Engineer: The target is an Fe-S metabolism associated domain-containing protein from Alteromonas: MTENNNFPPIANELAKAKGWDEFTRTLMLAGKRLTPLDESLRDEHSAVPGCESPVWLFNKDGHFEGYSPSKIIRGVLAVLLEKANSLAPQERIQFDFEQYLQVCQLDRYLSQSRGNGIKAVIKRLQTDD

The starting binder is a nanobody: EVQLVESGGGLVQAGGSLRLFCAASGFTVSDDIMAWLRQAPGKRREWVALILPGGYTSYAKSVKDRFTISRDNAKNTVSLQMNSLKPEDTAIYFCAKYDLAGPDLVSSWGQGTQVTVSS

Folding the sequences together gives this model.
């Protein structure tokens, strides 16, 4: 039983960040490493409403993929999808993604103008579809 | 073996202060996400405060500006300074270790320490 293999690496790096600059760089690098949702799948069905920047999220046979041209939002997606894709569907539907984002210091990016979009992403992650 | 032992609870009048302590063994508190939770009679356990390895702290709205979480890495302890206490702060307070890898965020907590605030 190797505890290191069970940790979500992006969430752990964010938790260890010291200061705003290191945190932001870590978040953007995580977004850069996120496998982007194929452009052909970025359509009306995969679009997530309520975001100032475009966001797409697609459930590909139980595995979620997503994209945003916003480097910060792509980082937030990387954190959410790393966790969501590690969970069985029953666990994902019940998981408290809002508290998870708070623990990861990402609730500060859920400003009034952006907050509805991330909540819409979470709602889709908690949907059995 | 991970163990968390809370102390410092007691009876205090409204407006008073208490400081809770959590002694940890089996892991290093500065390497993990540590939190305080509380459970009032007949209510669900709720999050109160957390501290991250990088030093970031966050608080529930109901305790913000009154409570301060901190840690002492040399003693491997976490503490909660509670000021301006109100009767609604009456609860069993638990020290908790978070595990971001699992399906539940909290992986370990202690037996708790009772805080009772009288009016």
């Amino acid at each position: 039983m190797t505890e290191n293999n069970n940790f979500p690496p992006i969430a752990n790096e964010l938790a260890k960040a010291k200061g705003w600059d290191e945190f932001t760089r870590t978040l953007m690098l995580a977004g850069k490493r996120l496998t982007p949702l194929d452009e052909s799948l970025r359509d009306e069905h995969s679009a997530v409403p309520g975001c100032e920047s475009p966001v797409w999220l697609f459930n590909k046979d139980g595995h979620f993929e997503g994209y945003s041209p916003s480097k910060i939002i792509r980082g937030v997606l990387a954190v959410l999808l790393e966790k969501a894709n590690s969970l069985a569907p029953q666990e994902r539907i019940q998981f408290d993604f809002e508290q998870y984002l708070q623990v990861c210091q990402l609730d500060r990016y859920l400003s009034q103008s952006r907050g509805n979009g991330i909540k819409a992403v979470i709602k889709r992650l908690q949907t059995d579809d | 073996e991970v163990q968390l032992v809370e102390s410092g609870g007691g009876l205090v009048q409204a407006g008073g202060s208490l400081r809770l302590f959590c002694a940890a063994s089996g892991f290093t508190v500065s390497d993990d996400i540590m939190a305080w939770l509380r459970q009032a009679p007949g209510k669900r356990r709720e999050w109160v405060a957390l501290i991250l390895p990088g030093g970031y702290t966050s608080y529930a709205k109901s305790v913000k500006d009154r409570f301060t979480i901190s840690r002492d890495n040399a003693k491997n302890t976490v503490s909660l300074q509670m000021n301006s206490l109100k009767p609604e702060d009456t609860a069993i307070y638990f020290c908790a270790k978070y595990d971001l890898a699992g399906p539940d965020l909290v992986s370990s907590w202690g037996q708790g320490t009772q805080v009772t605030v009288s009016s």

Where do they meet?

Analyst: All structures and binding effects here are computed, not measured. Numbering is sequential along each chain, without an antibody scheme. The binder's CDR2 lies against target Ala15, Gln102 and Gln105, while CDR3 covers target Lys83, Phe95, Gln99, Tyr100 and Val103. CDR1 and framework Trp47 also touch the site.

Engineer: The first step puts aspartate in place of binder Leu100, which rests against target Tyr100 and Val103 and hydrogen-bonds through its backbone to target Lys83. Is the target held more firmly than by the parent sequence, our best so far?

Analyst: No, less firmly in the prediction, and no reliable pose emerges. A charge is probably costly to bury against those hydrophobic side chains. Leucine stays.

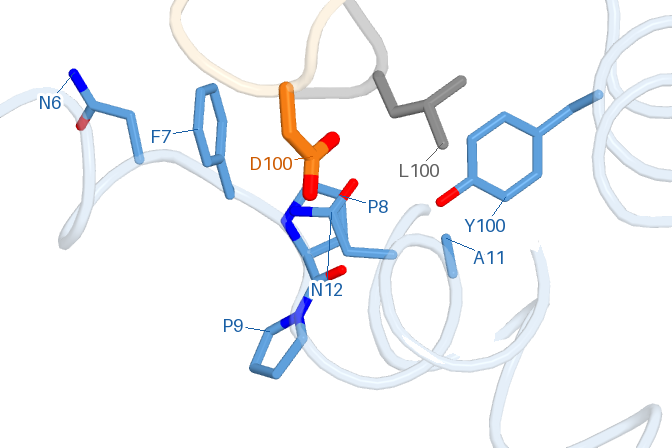
Aspartate (orange) in place of binder Leu100 (gray), laid onto the parent's pose, with target residues including Pro8, Asn12 and Tyr100 in blue. In every panel, a dashed line is a polar contact in that particular model; the text counts only contacts that most of the models share.

Engineer: Give me a call on threonine in place of binder Ile33 with aspartate in place of Ala101. Ile33 contacts target Val103; Ala101 touches target Asn6 and bonds through its backbone to Lys83.

Analyst: Indifferent; predicted binding is flat, so neither is carried forward. Thr33 only grazes target Ala15 and Val103, while Asp101 hydrogen-bonds to target Asn12. A loss and a gain may cancel.

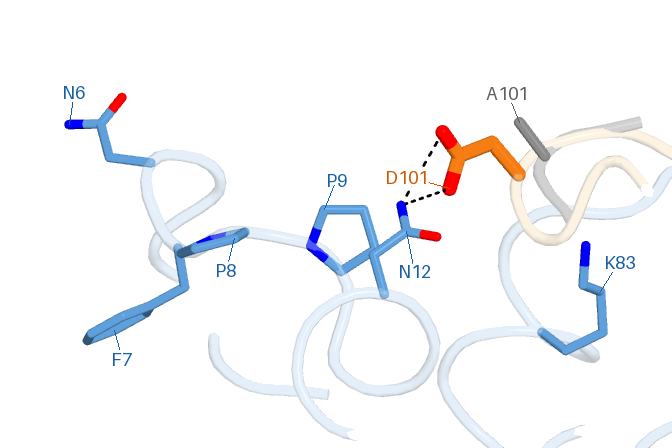
Aspartate in place of binder Ala101, near target Asn6, Asn12 and Lys83.

Engineer: Binder Leu105 nestles against target Phe95, Gln99 and Tyr100. Estimate whether valine in its place improves, impairs or maintains binding.

Analyst: It likely impairs binding, as modelled. The pose becomes uncertain, perhaps because valine is too short to reach across that aromatic patch.

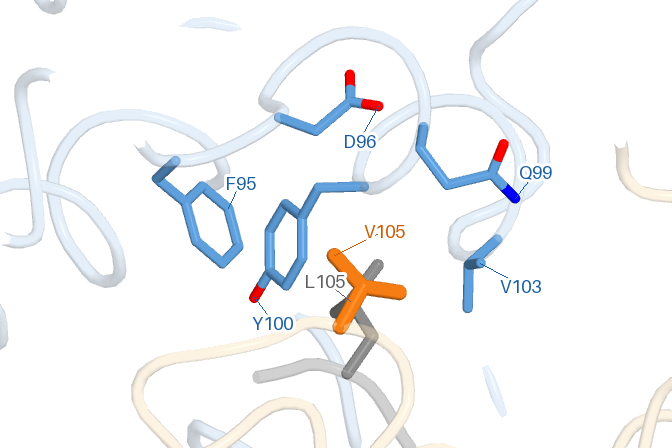
Valine in place of binder Leu105, near target Phe95, Gln99 and Tyr100.

Engineer: Does tryptophan in place of binder Tyr98, which leans on target Val103, give a firmer hold?

Analyst: No, a weaker one is predicted. There is no dependable pose to inspect, but the larger ring may not fit.

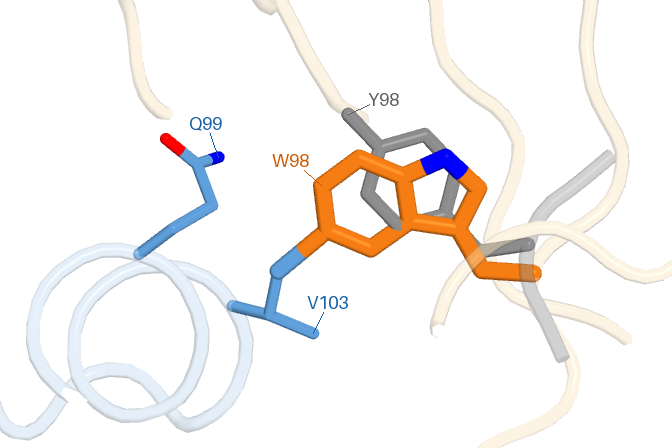
Tryptophan in place of binder Tyr98, beside target Gln99 and Val103.

Engineer: Binder Leu50 just brushes target Val103. Isoleucine in its place: keep, cut or indifferent?

Analyst: Indifferent; computed binding is about level, and leucine stays. Isoleucine sits more fully against Val103, but exchanging similar hydrophobic side chains apparently adds little.

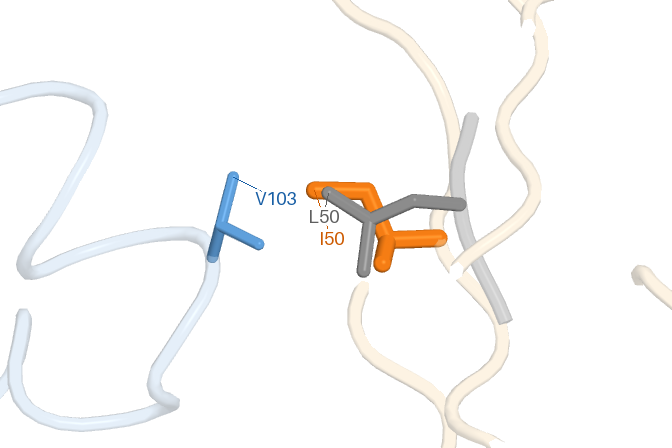
Isoleucine in place of binder Leu50, beside target Val103.

Engineer: What is your estimate for tyrosine in place of binder Leu105, on the target's Phe95, Gln99 and Tyr100 patch?

Analyst: Expect impaired binding. The binder has no convincing placement. Since valine also loses, the patch may need leucine's particular size and shape.

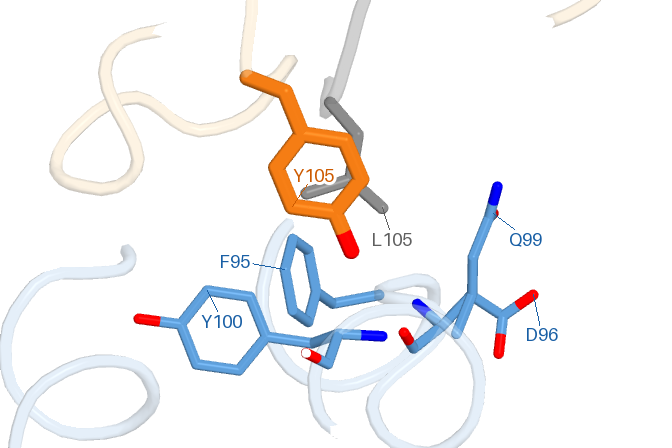
Tyrosine in place of binder Leu105, near target Phe95, Asp96, Gln99 and Tyr100.

Engineer: I'm curious about glutamine in place of binder Tyr98, the ring against target Val103. Is the target bound more firmly?

Analyst: No, less firmly by prediction, with the pose unresolved. A polar amide may be a poor neighbour for that hydrophobic valine.

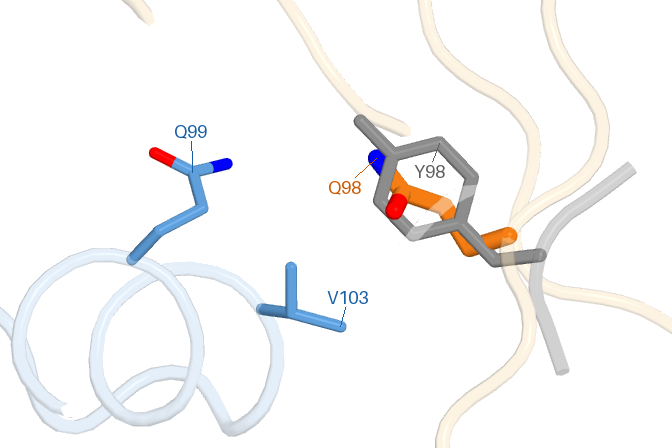
Glutamine in place of binder Tyr98, beside target Gln99 and Val103.

Engineer: Give me a call on phenylalanine in place of both binder Leu52 and Tyr56. Both touch target Gln105, and Leu52 also meets target Ala15.

Analyst: Keep; predicted binding improves greatly, and this becomes the parent sequence. Phe52 retains leucine's contacts and adds target Val103. Phe56 keeps Gln105 and reaches target Ala17, Gly19 and Trp20, while binder Ala101 leaves target Asn6. A larger side chain at 52 may fill space, and dropping the hydroxyl at 56 may let that ring settle against Trp20. Neither substitution can be credited alone.

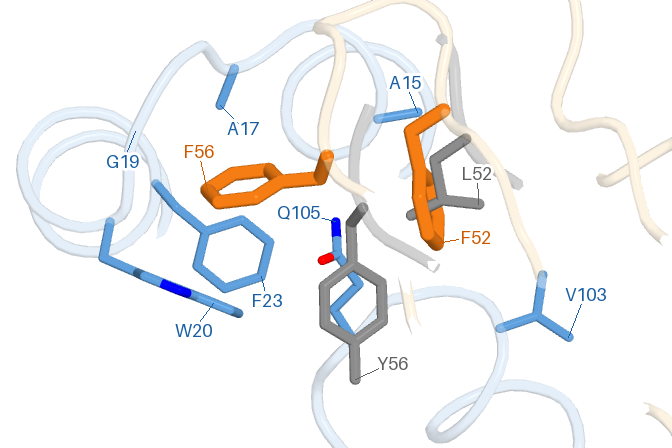
Phenylalanines in place of binder Leu52 and Tyr56, with target Ala15, Trp20, Val103 and Gln105.

Engineer: Binder Gly54 makes a backbone-to-backbone hydrogen bond with target Ala15. Estimate the effect of asparagine in its place.

Analyst: It likely impairs binding, the predictions say. Asn54 bonds to the target backbone at Ala15 and Ala17, and CDR1 gains contacts with target Asn4, Asn6 and Phe7. But the original backbone bond goes, and binder Ile33, Phe52 and Pro53 all lose Ala15. Adding a side chain may disturb a close fit.

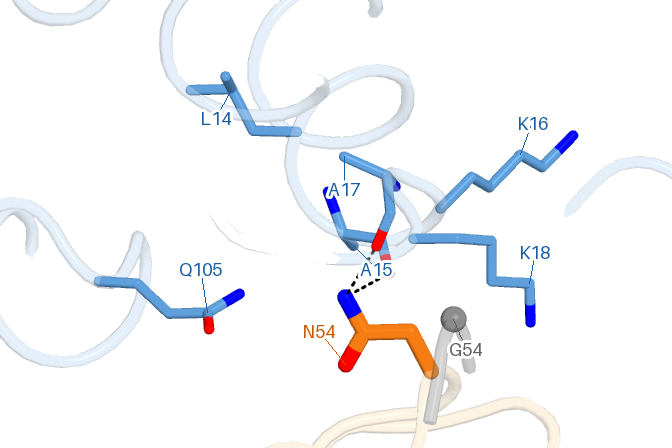
Asparagine in place of binder Gly54, near target Ala15, Lys16 and Ala17.

Engineer: Binder Gly102 bonds through its backbone to target Lys83. Does serine in its place tighten the hold?

Analyst: Yes, the modelled hold is firmer, and Ser102 joins the parent sequence. It only skims Lys83, so the contacts don't explain the gain. Serine is less flexible than glycine and might steady CDR3.

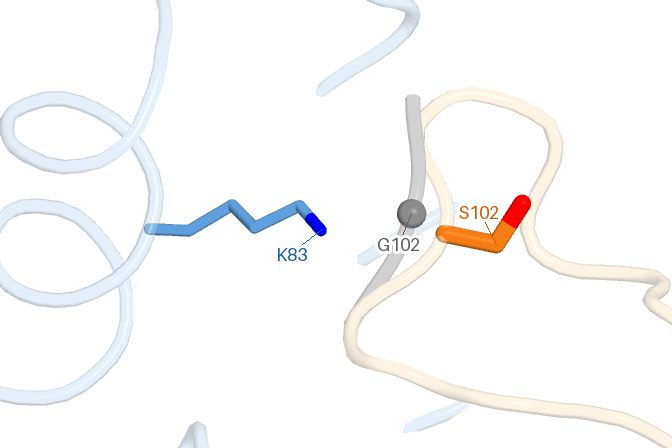
Serine in place of binder Gly102, beside target Lys83.

Engineer: Keep, cut or indifferent on asparagine in place of both binder Gly54 and Phe56? The glycine bonds to target Ala15, and the ring lies against target Gly19, Trp20 and Gln105.

Analyst: Cut; predicted binding worsens sharply. Asn54 keeps the backbone bond and adds bonds to target Ala15 and Ala17, while Asn56 trades the ring's packing for a hydrogen bond to Gln105. Among other shifts, binder Ile33 and Phe52 lose Ala15. The polar contacts probably cannot repay the lost packing, though the blame may be shared.

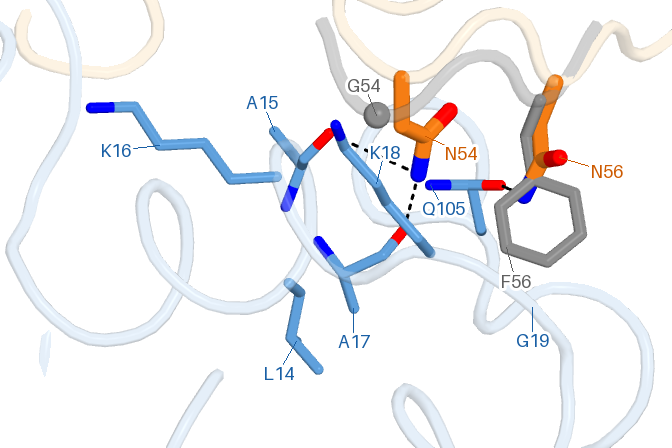
Asparagines in place of binder Gly54 and Phe56, with target Ala15, Ala17, Gly19 and Gln105.

Engineer: Then estimate asparagine alone in place of binder Gly54, the partner of target Ala15, now with Ser102 present.

Analyst: Expect severely impaired binding. Asn54 bonds to the target backbone at Ala15 and Ala17 and touches Lys16, but the backbone-to-backbone bond is gone. So this substitution is costly even with Phe56 intact, perhaps because the loop needs a conformation that favors glycine.

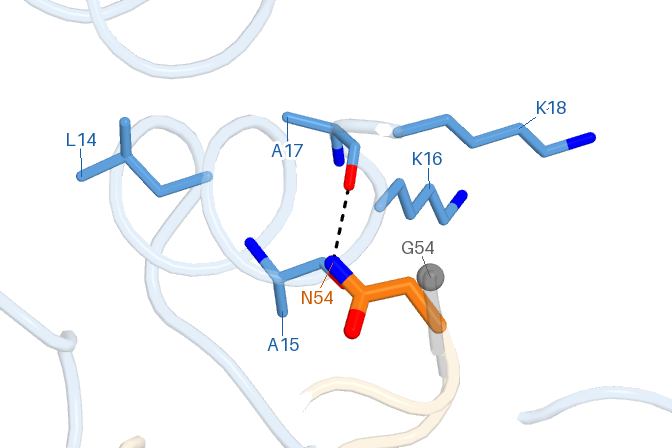
Asparagine in place of binder Gly54, alongside target Leu14 through Lys18.

Engineer: Binder Pro103 now makes only glancing contact with target Phe95. Is the target held more firmly with tyrosine in its place?

Analyst: No, far less firmly, as computed. The tyrosine lies against target Glu91 and Phe95, and binder Ala101 regains target Asn6, while binder Leu100 loses target Pro8. That hardly explains so large a drop; proline's rigidity may be shaping CDR3.

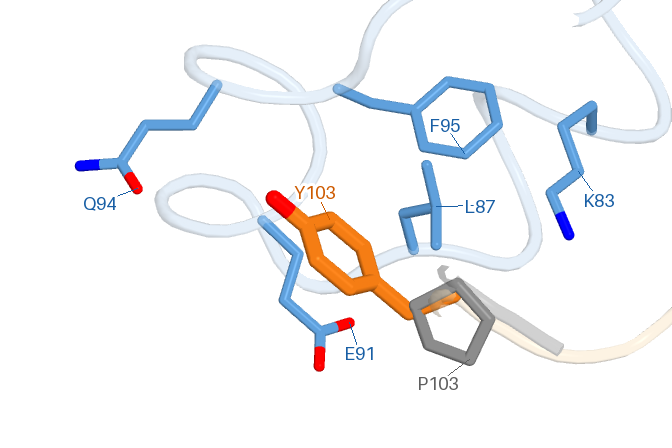
Tyrosine in place of binder Pro103, near target Lys83, Glu91 and Phe95.

Engineer: What is your call on glutamine in place of binder Gly54, at the backbone bond to target Ala15?

Analyst: Cut; expected binding is much worse. The pose shifts, Gln54 scarcely reaches Ala15, and binder Ile33, Phe52 and Pro53 come away from it. New contacts with target Asn6, Phe7 and Val103 apparently don't compensate. As with asparagine, the close approach seems to suit glycine.

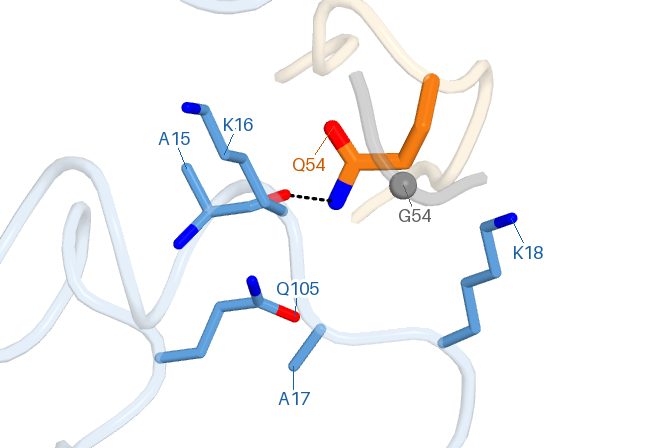
Glutamine in place of binder Gly54, near target Ala15, Lys16 and Ala17.

Engineer: Does phenylalanine in place of binder Leu105, against target Phe95, Gln99 and Tyr100, improve, impair or maintain binding?

Analyst: It is predicted to impair binding greatly, leaving no trustworthy pose. Phenylalanine lacks tyrosine's hydroxyl and still loses, which suggests that shape matters here beyond hydrophobicity.

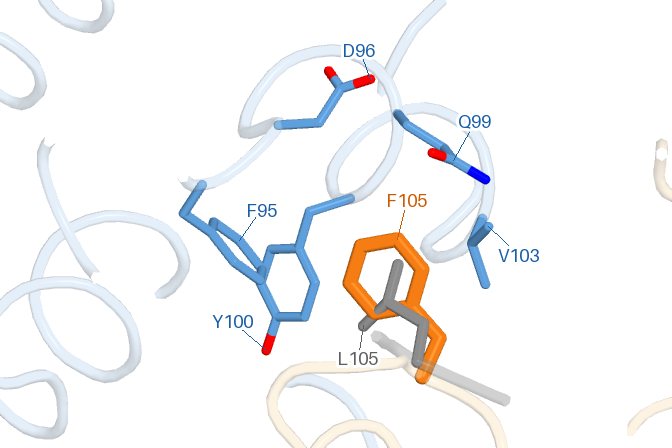
Phenylalanine in place of binder Leu105, near target Phe95, Gln99 and Tyr100.

Engineer: Binder Pro53 rests on target Ala15 and Lys16. Does tyrosine in its place bind the target more firmly?

Analyst: No, far less firmly in the prediction, and the placement is uncertain. The bulky ring may crowd the target, or losing proline may loosen the turn that presents binder Gly54.

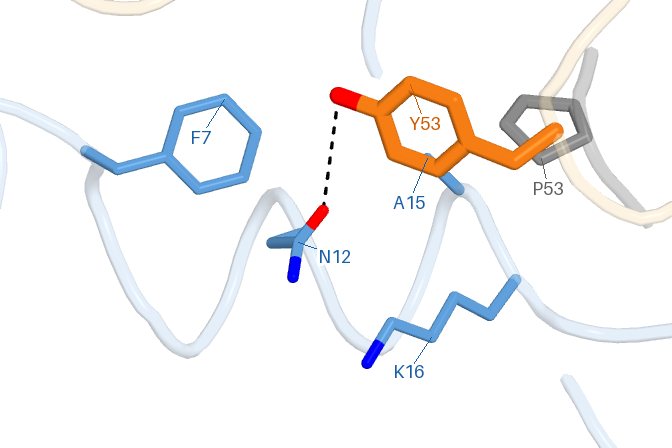
Tyrosine in place of binder Pro53, near target Asn12, Ala15 and Lys16.

Engineer: Give me a call on valine in place of binder Tyr98, which contacts target Val103.

Analyst: Keep; modelled binding improves, and Val98 enters the parent sequence. It has no persistent target contact itself, but binder Trp47 gains target Gln99 and Val103, and binder Leu100 gains target Asn12. A compact hydrophobic residue may let its neighbours settle closer, as bulky tryptophan and polar glutamine would not.

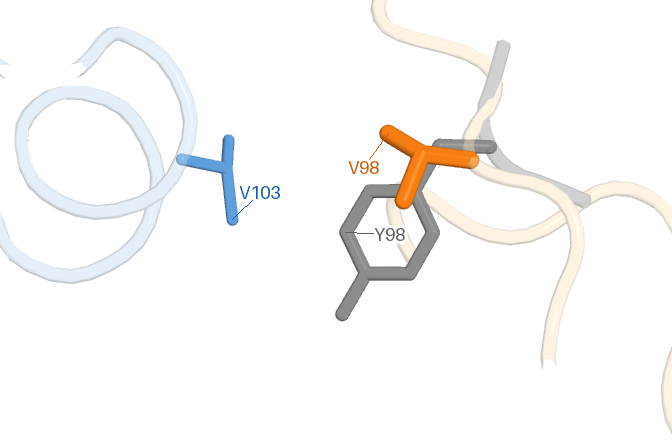
Valine in place of binder Tyr98, with target Val103.

Engineer: Which variant ranks highest overall?

Analyst: The one carrying Phe52, Phe56, Val98 and Ser102, with a confidently modelled interface and far better predicted binding than the start: EVQLVESGGGLVQAGGSLRLFCAASGFTVSDDIMAWLRQAPGKRREWVALIFPGGFTSYAKSVKDRFTISRDNAKNTVSLQMNSLKPEDTAIYFCAKVDLASPDLVSSWGQGTQVTVSS

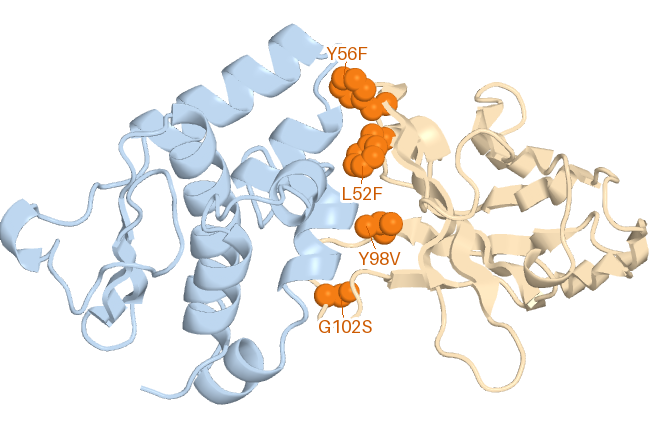
The whole final complex, target pale blue and binder pale orange, with side chains that differ from the start as orange spheres.

Engineer: What does this target want from a binder?

Analyst: The predictions favor closely fitted hydrophobic contacts. In CDR2, that means phenylalanines together at 52 and 56, the first against target Ala15 and Val103, the second against target Trp20 and Phe23, and both touching target Gln105. Between them, binder Pro53 and Gly54 hold close to Ala15.

In CDR3, they favor leucines at 100 and 105 against target Tyr100 and Val103, with the backbone of binder Leu100 and Ala101 bonding to target Lys83. Binder Val98, Ser102 and Pro103 seem to help indirectly, through loop shape.

They disfavor aspartate at binder position 100, amide side chains at 54, tyrosine at 53 or 103, tryptophan or glutamine at 98, and valine or aromatic rings at 105. Extra hydrogen bonds alone are no assurance of better predicted binding.